# Mutating a minibinder against Orbiliaceae profilin

Target, profilin from Orbiliaceae: MSWQSYVDTSLLSSHKIDKAAIFSADGESVWATTPGFNITPETVKFFAANYDSLDSFFSKSTNIGEAKYVCIAQEPAGDGAYLRHGKMGVVIIKTKQALIIAHHPDTVERYDATKVTVALATYLTSVGY

Starting binder, 63 residues: MSEKEELIEILVKLLVEAMGGSISEEQARAIFKEYEEVSGFESTDEVLFSFLRQVEIIKEKRQ

Here is the predicted structure of the unmutated complex.
Amino acid sequence: MSWQSYVDTSLLSSHKIDKAAIFSADGESVWATTPGFNITPETVKFFAANYDSLDSFFSKSTNIGEAKYVCIAQEPAGDGAYLRHGKMGVVIIKTKQALIIAHHPDTVERYDATKVTVALATYLTSVGY
Amino acid sequence: MSEKEELIEILVKLLVEAMGGSISEEQARAIFKEYEEVSGFESTDEVLFSFLRQVEIIKEKRQ
């Protein structure tokens, strides 16, 4: 299964995630993305470098597309980091080899988006990623 | 100073403490204001509780 298939089939087809991307864990390489998911390379590298450091995510807001997001939860050993803009959100999970970034629209609840993203991360971990 | 403003100042000081003094009170206050504006919580109590919970998590991770 290709990396794009993980985005399209595991995330987008759930109808809980409207845009998503998968990067290498260091944030240096894009492995798959949704067309029009506007995240800068600098932002992705920030997520990769600071995933395990709660004070960095909490102390800085993040621009994704035209909107600013704030971190309201970070559990690297659990459900990952969660950033929020109004009722929209972004789930961020870093595995050994991958960084998953999944956006949900304001019509979807946080935990529905988190559940499908955690399921993908758990699968990738189980197959060595 | 209102009761809300007093609680915000307490949270600001707690955040500075939790971060080991790596940020100023001014920076912590800016973080709270942005959190309140952006997070989408519907009530003051939800915002304050959520922010305090994050401060406590940060504090626990530093131990």

The site combined a helical patch of the target (L54, D55, F58, S59) with strands and loops carrying S61, K68 to P76 and R84 to K87. Binder residues L15, Y35, F51, Q54 and I58, drawn from three helices, surrounded target F58, while binder E34 and E42 formed salt bridges with target K68 and K87, respectively.

All structures were computed, and each mutation's effect was judged from the predicted interface rather than measured.

## Design 1: I31→V, E34→S, I58→L

With I31→V, E34→S and I58→L, predicted affinity fell far below that of the starting binder, which remained the current lead. Originally, I31 had touched target S59, I58 had rested on target D55 and F58, and E34 had bonded to target S61 and K68. The variant could not be placed reliably, but a short, neutral serine would be expected to forfeit the salt bridge.

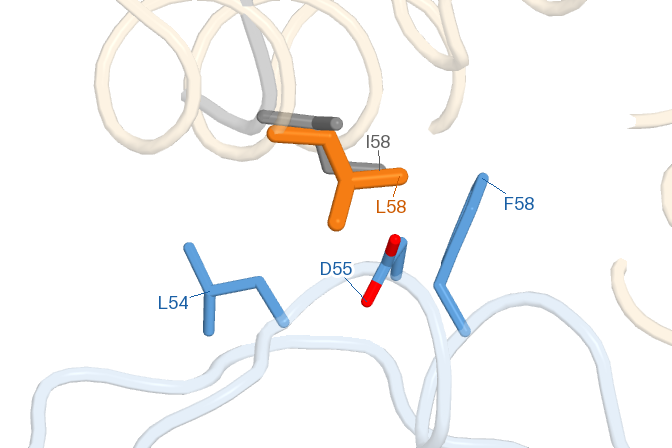
I58→L overlaid on the earlier pose, with the old side chain gray, the new one orange and target L54, D55 and F58 blue. Dashes in these pictures mark polar contacts in a single prediction; the text goes by what most predictions agree on, which may be fewer bonds.

## Design 2: E34→Q, Y35→N, F51→H

The combination E34→Q, Y35→N and F51→H greatly underperformed the current lead in silico. It removed the charge facing target K68 and replaced two aromatic neighbors of target F58 with smaller, more polar residues. Either loss could have mattered, although no dependable pose emerged.

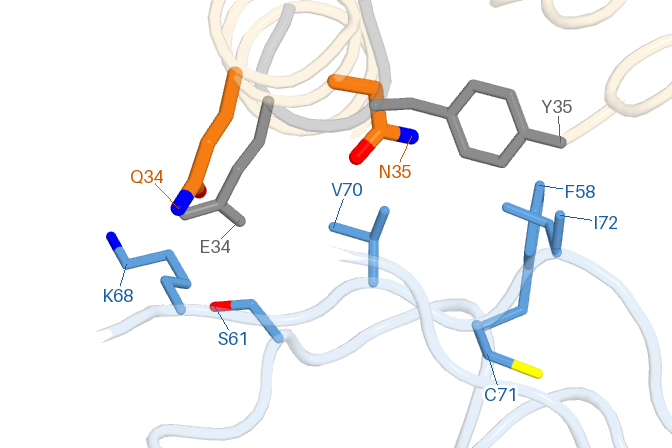
E34→Q and Y35→N superimposed on the earlier pose, near target F58, S61, K68 and I72.

## Design 3: L15→R, E34→V, V38→I

Predicted affinity was far lower with L15→R, E34→V and V38→I, and the binder's placement was uncertain. L15 had touched target F58, while V38 had nestled against target K68, Y69, V70 and H85. Plausible costs included a charge beside the phenyl ring, crowding at binder position 38 and the loss of E34's polar bonds.

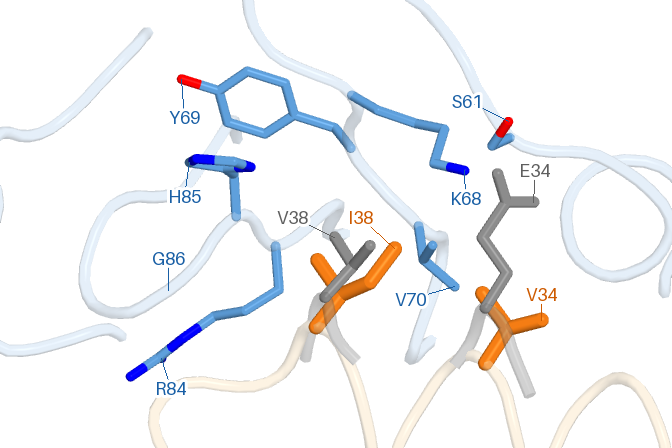
V38→I and E34→V with target S61, K68, V70 and H85.

## Design 4: Y35→H, E42→D, Q54→N

Together, Y35→H, E42→D and Q54→N outperformed the starting binder in silico, and this design became the current lead. Y35 and Q54 had both lain against target F58 and I72. Their replacements kept the F58 contact and added hydrogen bonds to the target backbone, H35 at F58 and N54 at I72. D42 preserved the salt bridge to target K87, which also gained a bond from the backbone of binder G40. Binder K61 lost its contact with target L54.

Shorter polar side chains may have suited the exposed backbone here, but no mutation was tested alone.

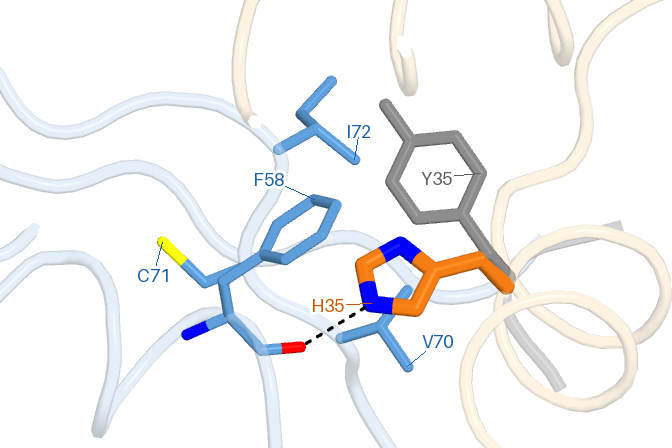
Y35→H beside target F58, V70, C71 and I72.

## Design 5: K61→R

The single mutation K61→R gave much higher predicted affinity and was carried forward. The lysine had only grazed target D52, Q74 and P76, whereas arginine hydrogen-bonded to both the backbone and side chain of target Q74. Its longer reach and multiple hydrogen-bond donors probably helped secure the end of the binder's third helix.

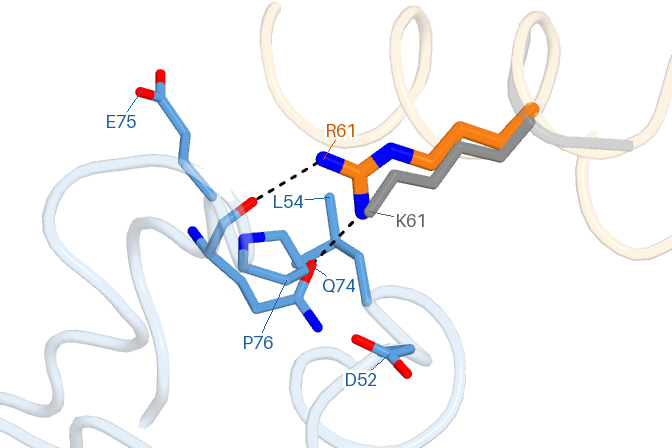
K61→R with target D52, Q74, E75 and P76.

## Design 6: S39→A, V47→L, I57→L

Adding S39→A, V47→L and I57→L raised predicted affinity, and all three entered the current lead. The contacts offered little explanation. Like serine, A39 bonded to target R84 through its backbone, L57 kept the contact with target L54, and binder position 47 still had no steady partner on the target. Binder N54 stopped touching target L54. Alanine and leucine favor helices more than the residues they replaced, so the gain may have come from the binder's own fold.

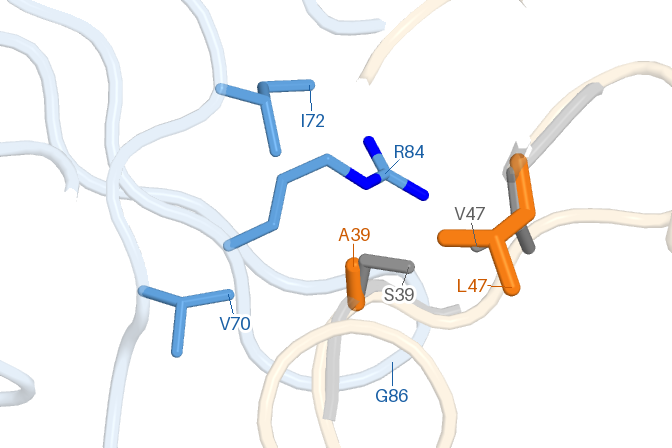
S39→A and V47→L, shown with target V70, I72, R84 and G86.

## Design 7: H35→N, D42→Q, I58→Y

The design carrying H35→N, D42→Q and I58→Y underperformed by a wide margin in silico. In the current lead, H35 touched target F58 and V70 and bonded to the backbone of target C71; asparagine retained only V70. Neutral Q42 gave up the salt bridge to target K87, and Y58 kept target L54 but lost D55 and F58. With several regions disturbed, the cost could not be assigned to one mutation.

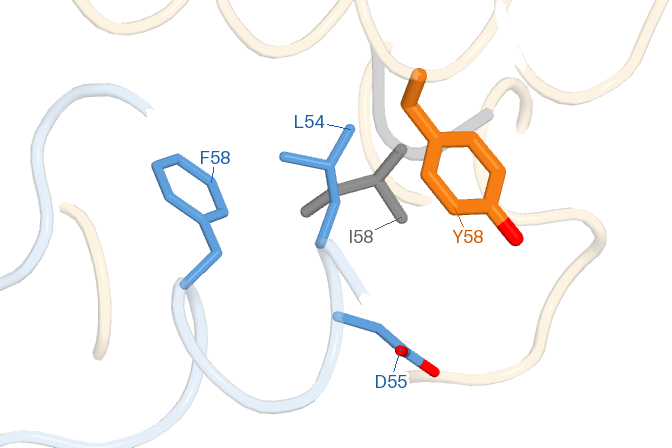
I58→Y near target L54, D55 and F58.

## Design 8: R61→N

R61→N left predicted affinity about the same, and the current lead kept arginine. Asparagine gave up the hydrogen bonds to target Q74 and a salt bridge to target E75, settling against target L54, which binder L57 no longer touched. Arginine's bonds therefore seemed dispensable, perhaps because another contact could compensate.

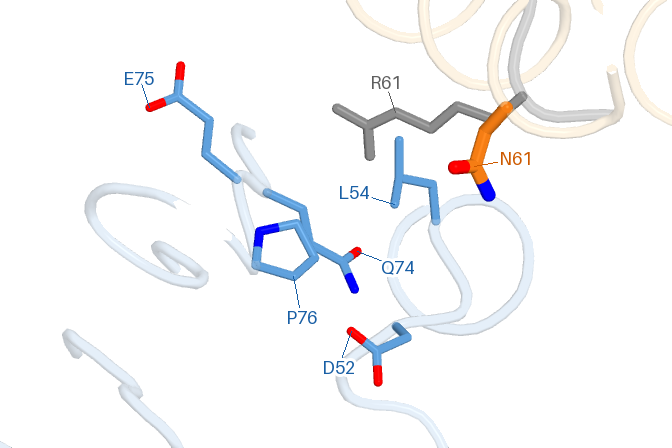
R61→N with target L54, Q74 and E75.

## Design 9: A39→W

Predicted affinity was lower after A39→W. Tryptophan lay against target I72 and R84, but the backbone bonds from binder positions 39 and 40 to target R84 and K87 disappeared. The bulky ring probably displaced the adjoining loop, a cost that a new salt bridge between binder E37 and target K68 did not offset.

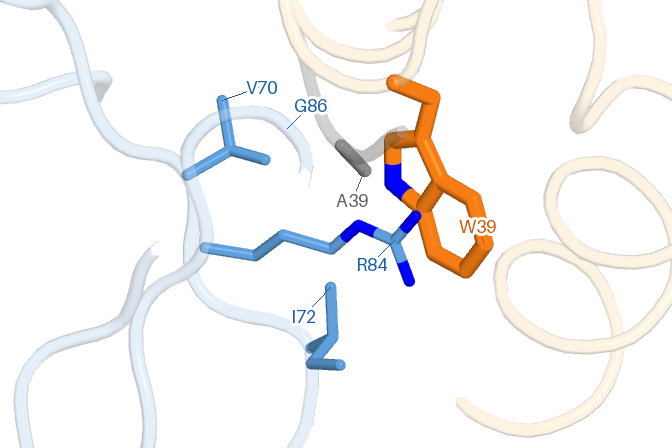
A39→W beside target V70, I72, R84 and G86.

## Design 10: F51→Y

F51→Y greatly underperformed the current lead in silico. Phenylalanine had pressed against target F58, whereas tyrosine made no lasting target contact, although binder F32 now reached that ring. The added hydroxyl may have been hard to accommodate in a nonpolar cluster, since burying such a group without a partner is costly.

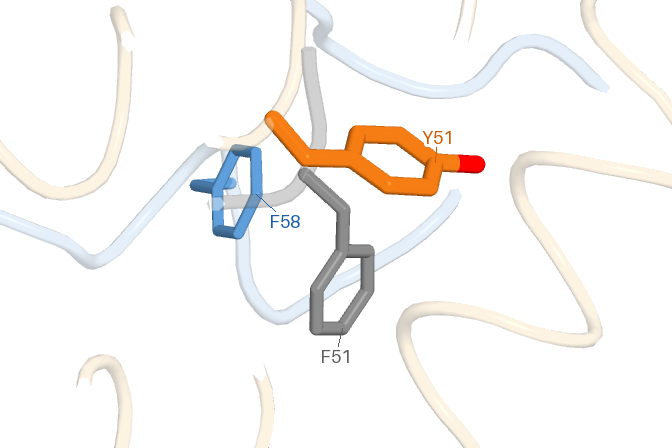
F51→Y and target F58.

## Design 11: L15→P, I31→T, R62→Q

With L15→P, I31→T and R62→Q, predicted affinity dropped sharply. P15 still touched target F58, T31 shifted from target S59 to F58, and Q62 reached target L54. Meanwhile, binder H35, L57 and I58 lost their contacts with target F58, L54 and D55, respectively. Proline lacks the backbone hydrogen that a helix needs and may have distorted the first helix, though its effect was not isolated.

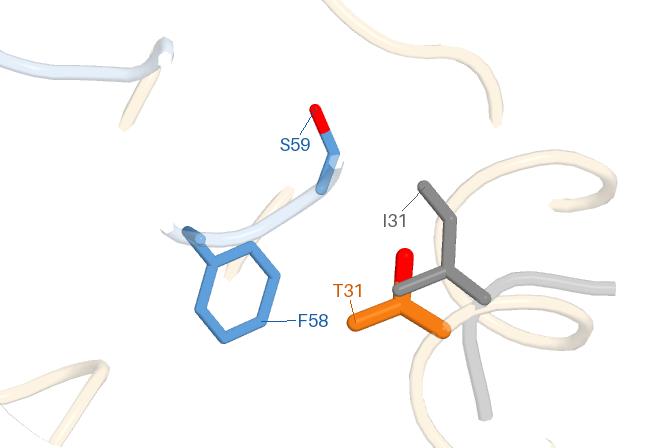
I31→T near target F58 and S59.

## Design 12: N54→L

On its own, N54→L gave far lower predicted affinity. Leucine still touched target F58 but could not reproduce asparagine's hydrogen bond to the backbone of target I72. Binder L15, H35 and F51 all lost contact with target F58, suggesting that this bond helped position the surrounding cluster.

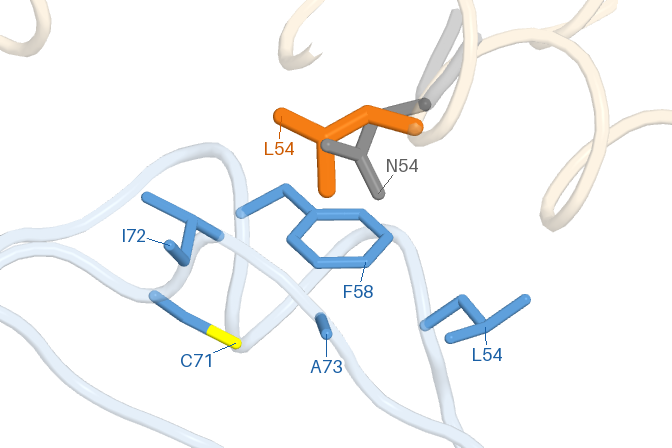
Binder N54→L with target F58, C71, I72 and A73.

## Design 13: H35→N, F51→A, V55→Q

In silico, H35→N, F51→A and V55→Q together underperformed severely. N35 again kept only target V70, A51 scarcely reached target F58, and Q55 found no steady contact. Binder A39 and G40 also lost their backbone bonds to the target. Thinner packing around target F58 probably contributed, despite new contacts from binder E46 to target I72 and R110.

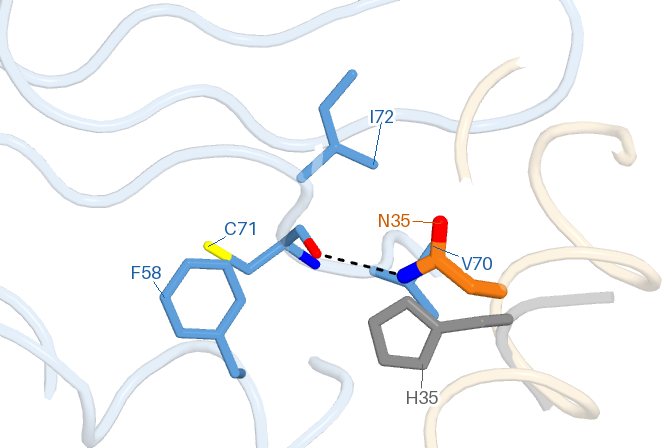
H35→N beside target F58, V70 and C71.

## Design 14: N54→I

N54→I lowered predicted affinity. Isoleucine touched target F58 and I72 but lacked the hydrogen bond, and binder L15 and H35 came away from target F58. The penalty was smaller than with leucine, yet both results suggested that nonpolar contact could not replace asparagine's bond.

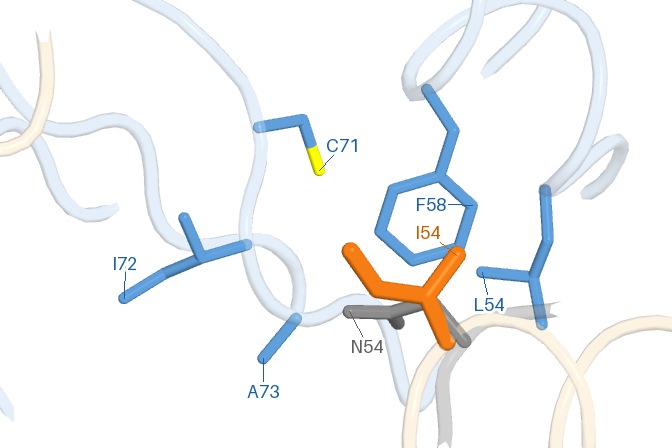
Binder N54→I with target F58, I72 and A73.

## Design 15: M19→N, A39→L, G40→H

Combining M19→N, A39→L and G40→H made predicted affinity much lower. N19 retained little of methionine's contact with target D55. L39 leaned on target V70, I72 and R84, and H40 on target G86, but both positions lost their backbone hydrogen bonds, and binder D42 lost its salt bridge to target K87. As with tryptophan at position 39, added bulk may have dislodged the binder's loop.

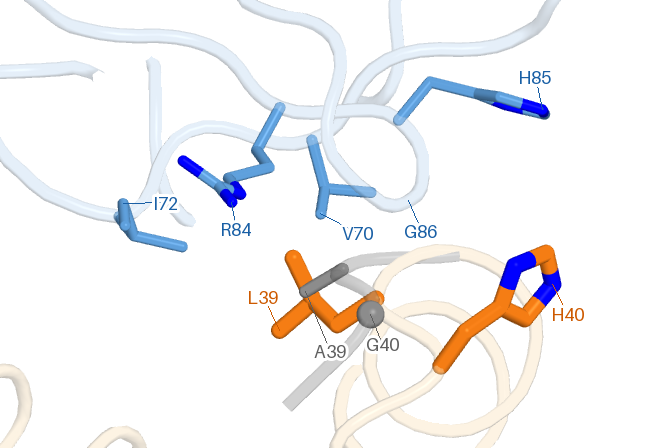
A39→L and G40→H near target V70, I72, R84 and G86.

## Design 16: E34→L, R61→L, R62→S

The design with E34→L, R61→L and R62→S strongly underperformed in silico and yielded no trustworthy pose. Leucines could not supply E34's bonds to target S61 and K68 or R61's to target Q74 and E75, while R62 had held no steady contact. Since R61→N had been tolerated, losing E34 was a plausible but unproven cause.

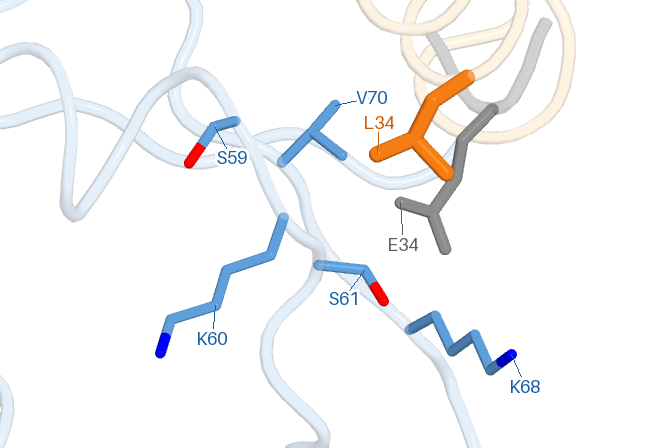
E34→L with target S61, K68 and V70.

## The resulting binder

The best design was design 6, which carried Y35→H, S39→A, E42→D, V47→L, Q54→N, I57→L and K61→R. It had a confidently modelled interface and far higher predicted affinity than the starting binder.

Its sequence: MSEKEELIEILVKLLVEAMGGSISEEQARAIFKEHEEVAGFDSTDELLFSFLRNVELIKERRQ

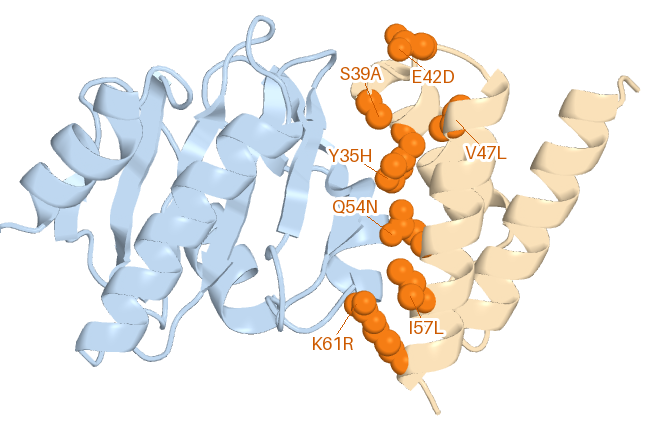
The whole complex, with the target pale blue, the binder pale orange and side chains that differ from the start as orange spheres.

## What this target wants from a binder

The predictions favored nonpolar side chains around target F58, supplied by binder L15, F51 and I58. Beside them, they favored compact polar residues, H35 and N54, able to bond to the backbone of target C71 and I72. Binder V38 fitted against the target's strands, and small residues at 39 and 40 allowed backbone bonds to target R84 and K87.

At the edges, the favored design placed acidic residues at binder positions 34 and 42, opposite target K68 and K87, although neither position was mutated alone. At binder position 61, arginine reaching target Q74 was much preferred to lysine, with asparagine doing about as well as arginine.

The predictions argued against tyrosine at binder position 51, leucine or isoleucine at 54, and bulk at 39. Less directly, they also disfavored asparagine at 35, proline in the first helix and removal of either acidic charge.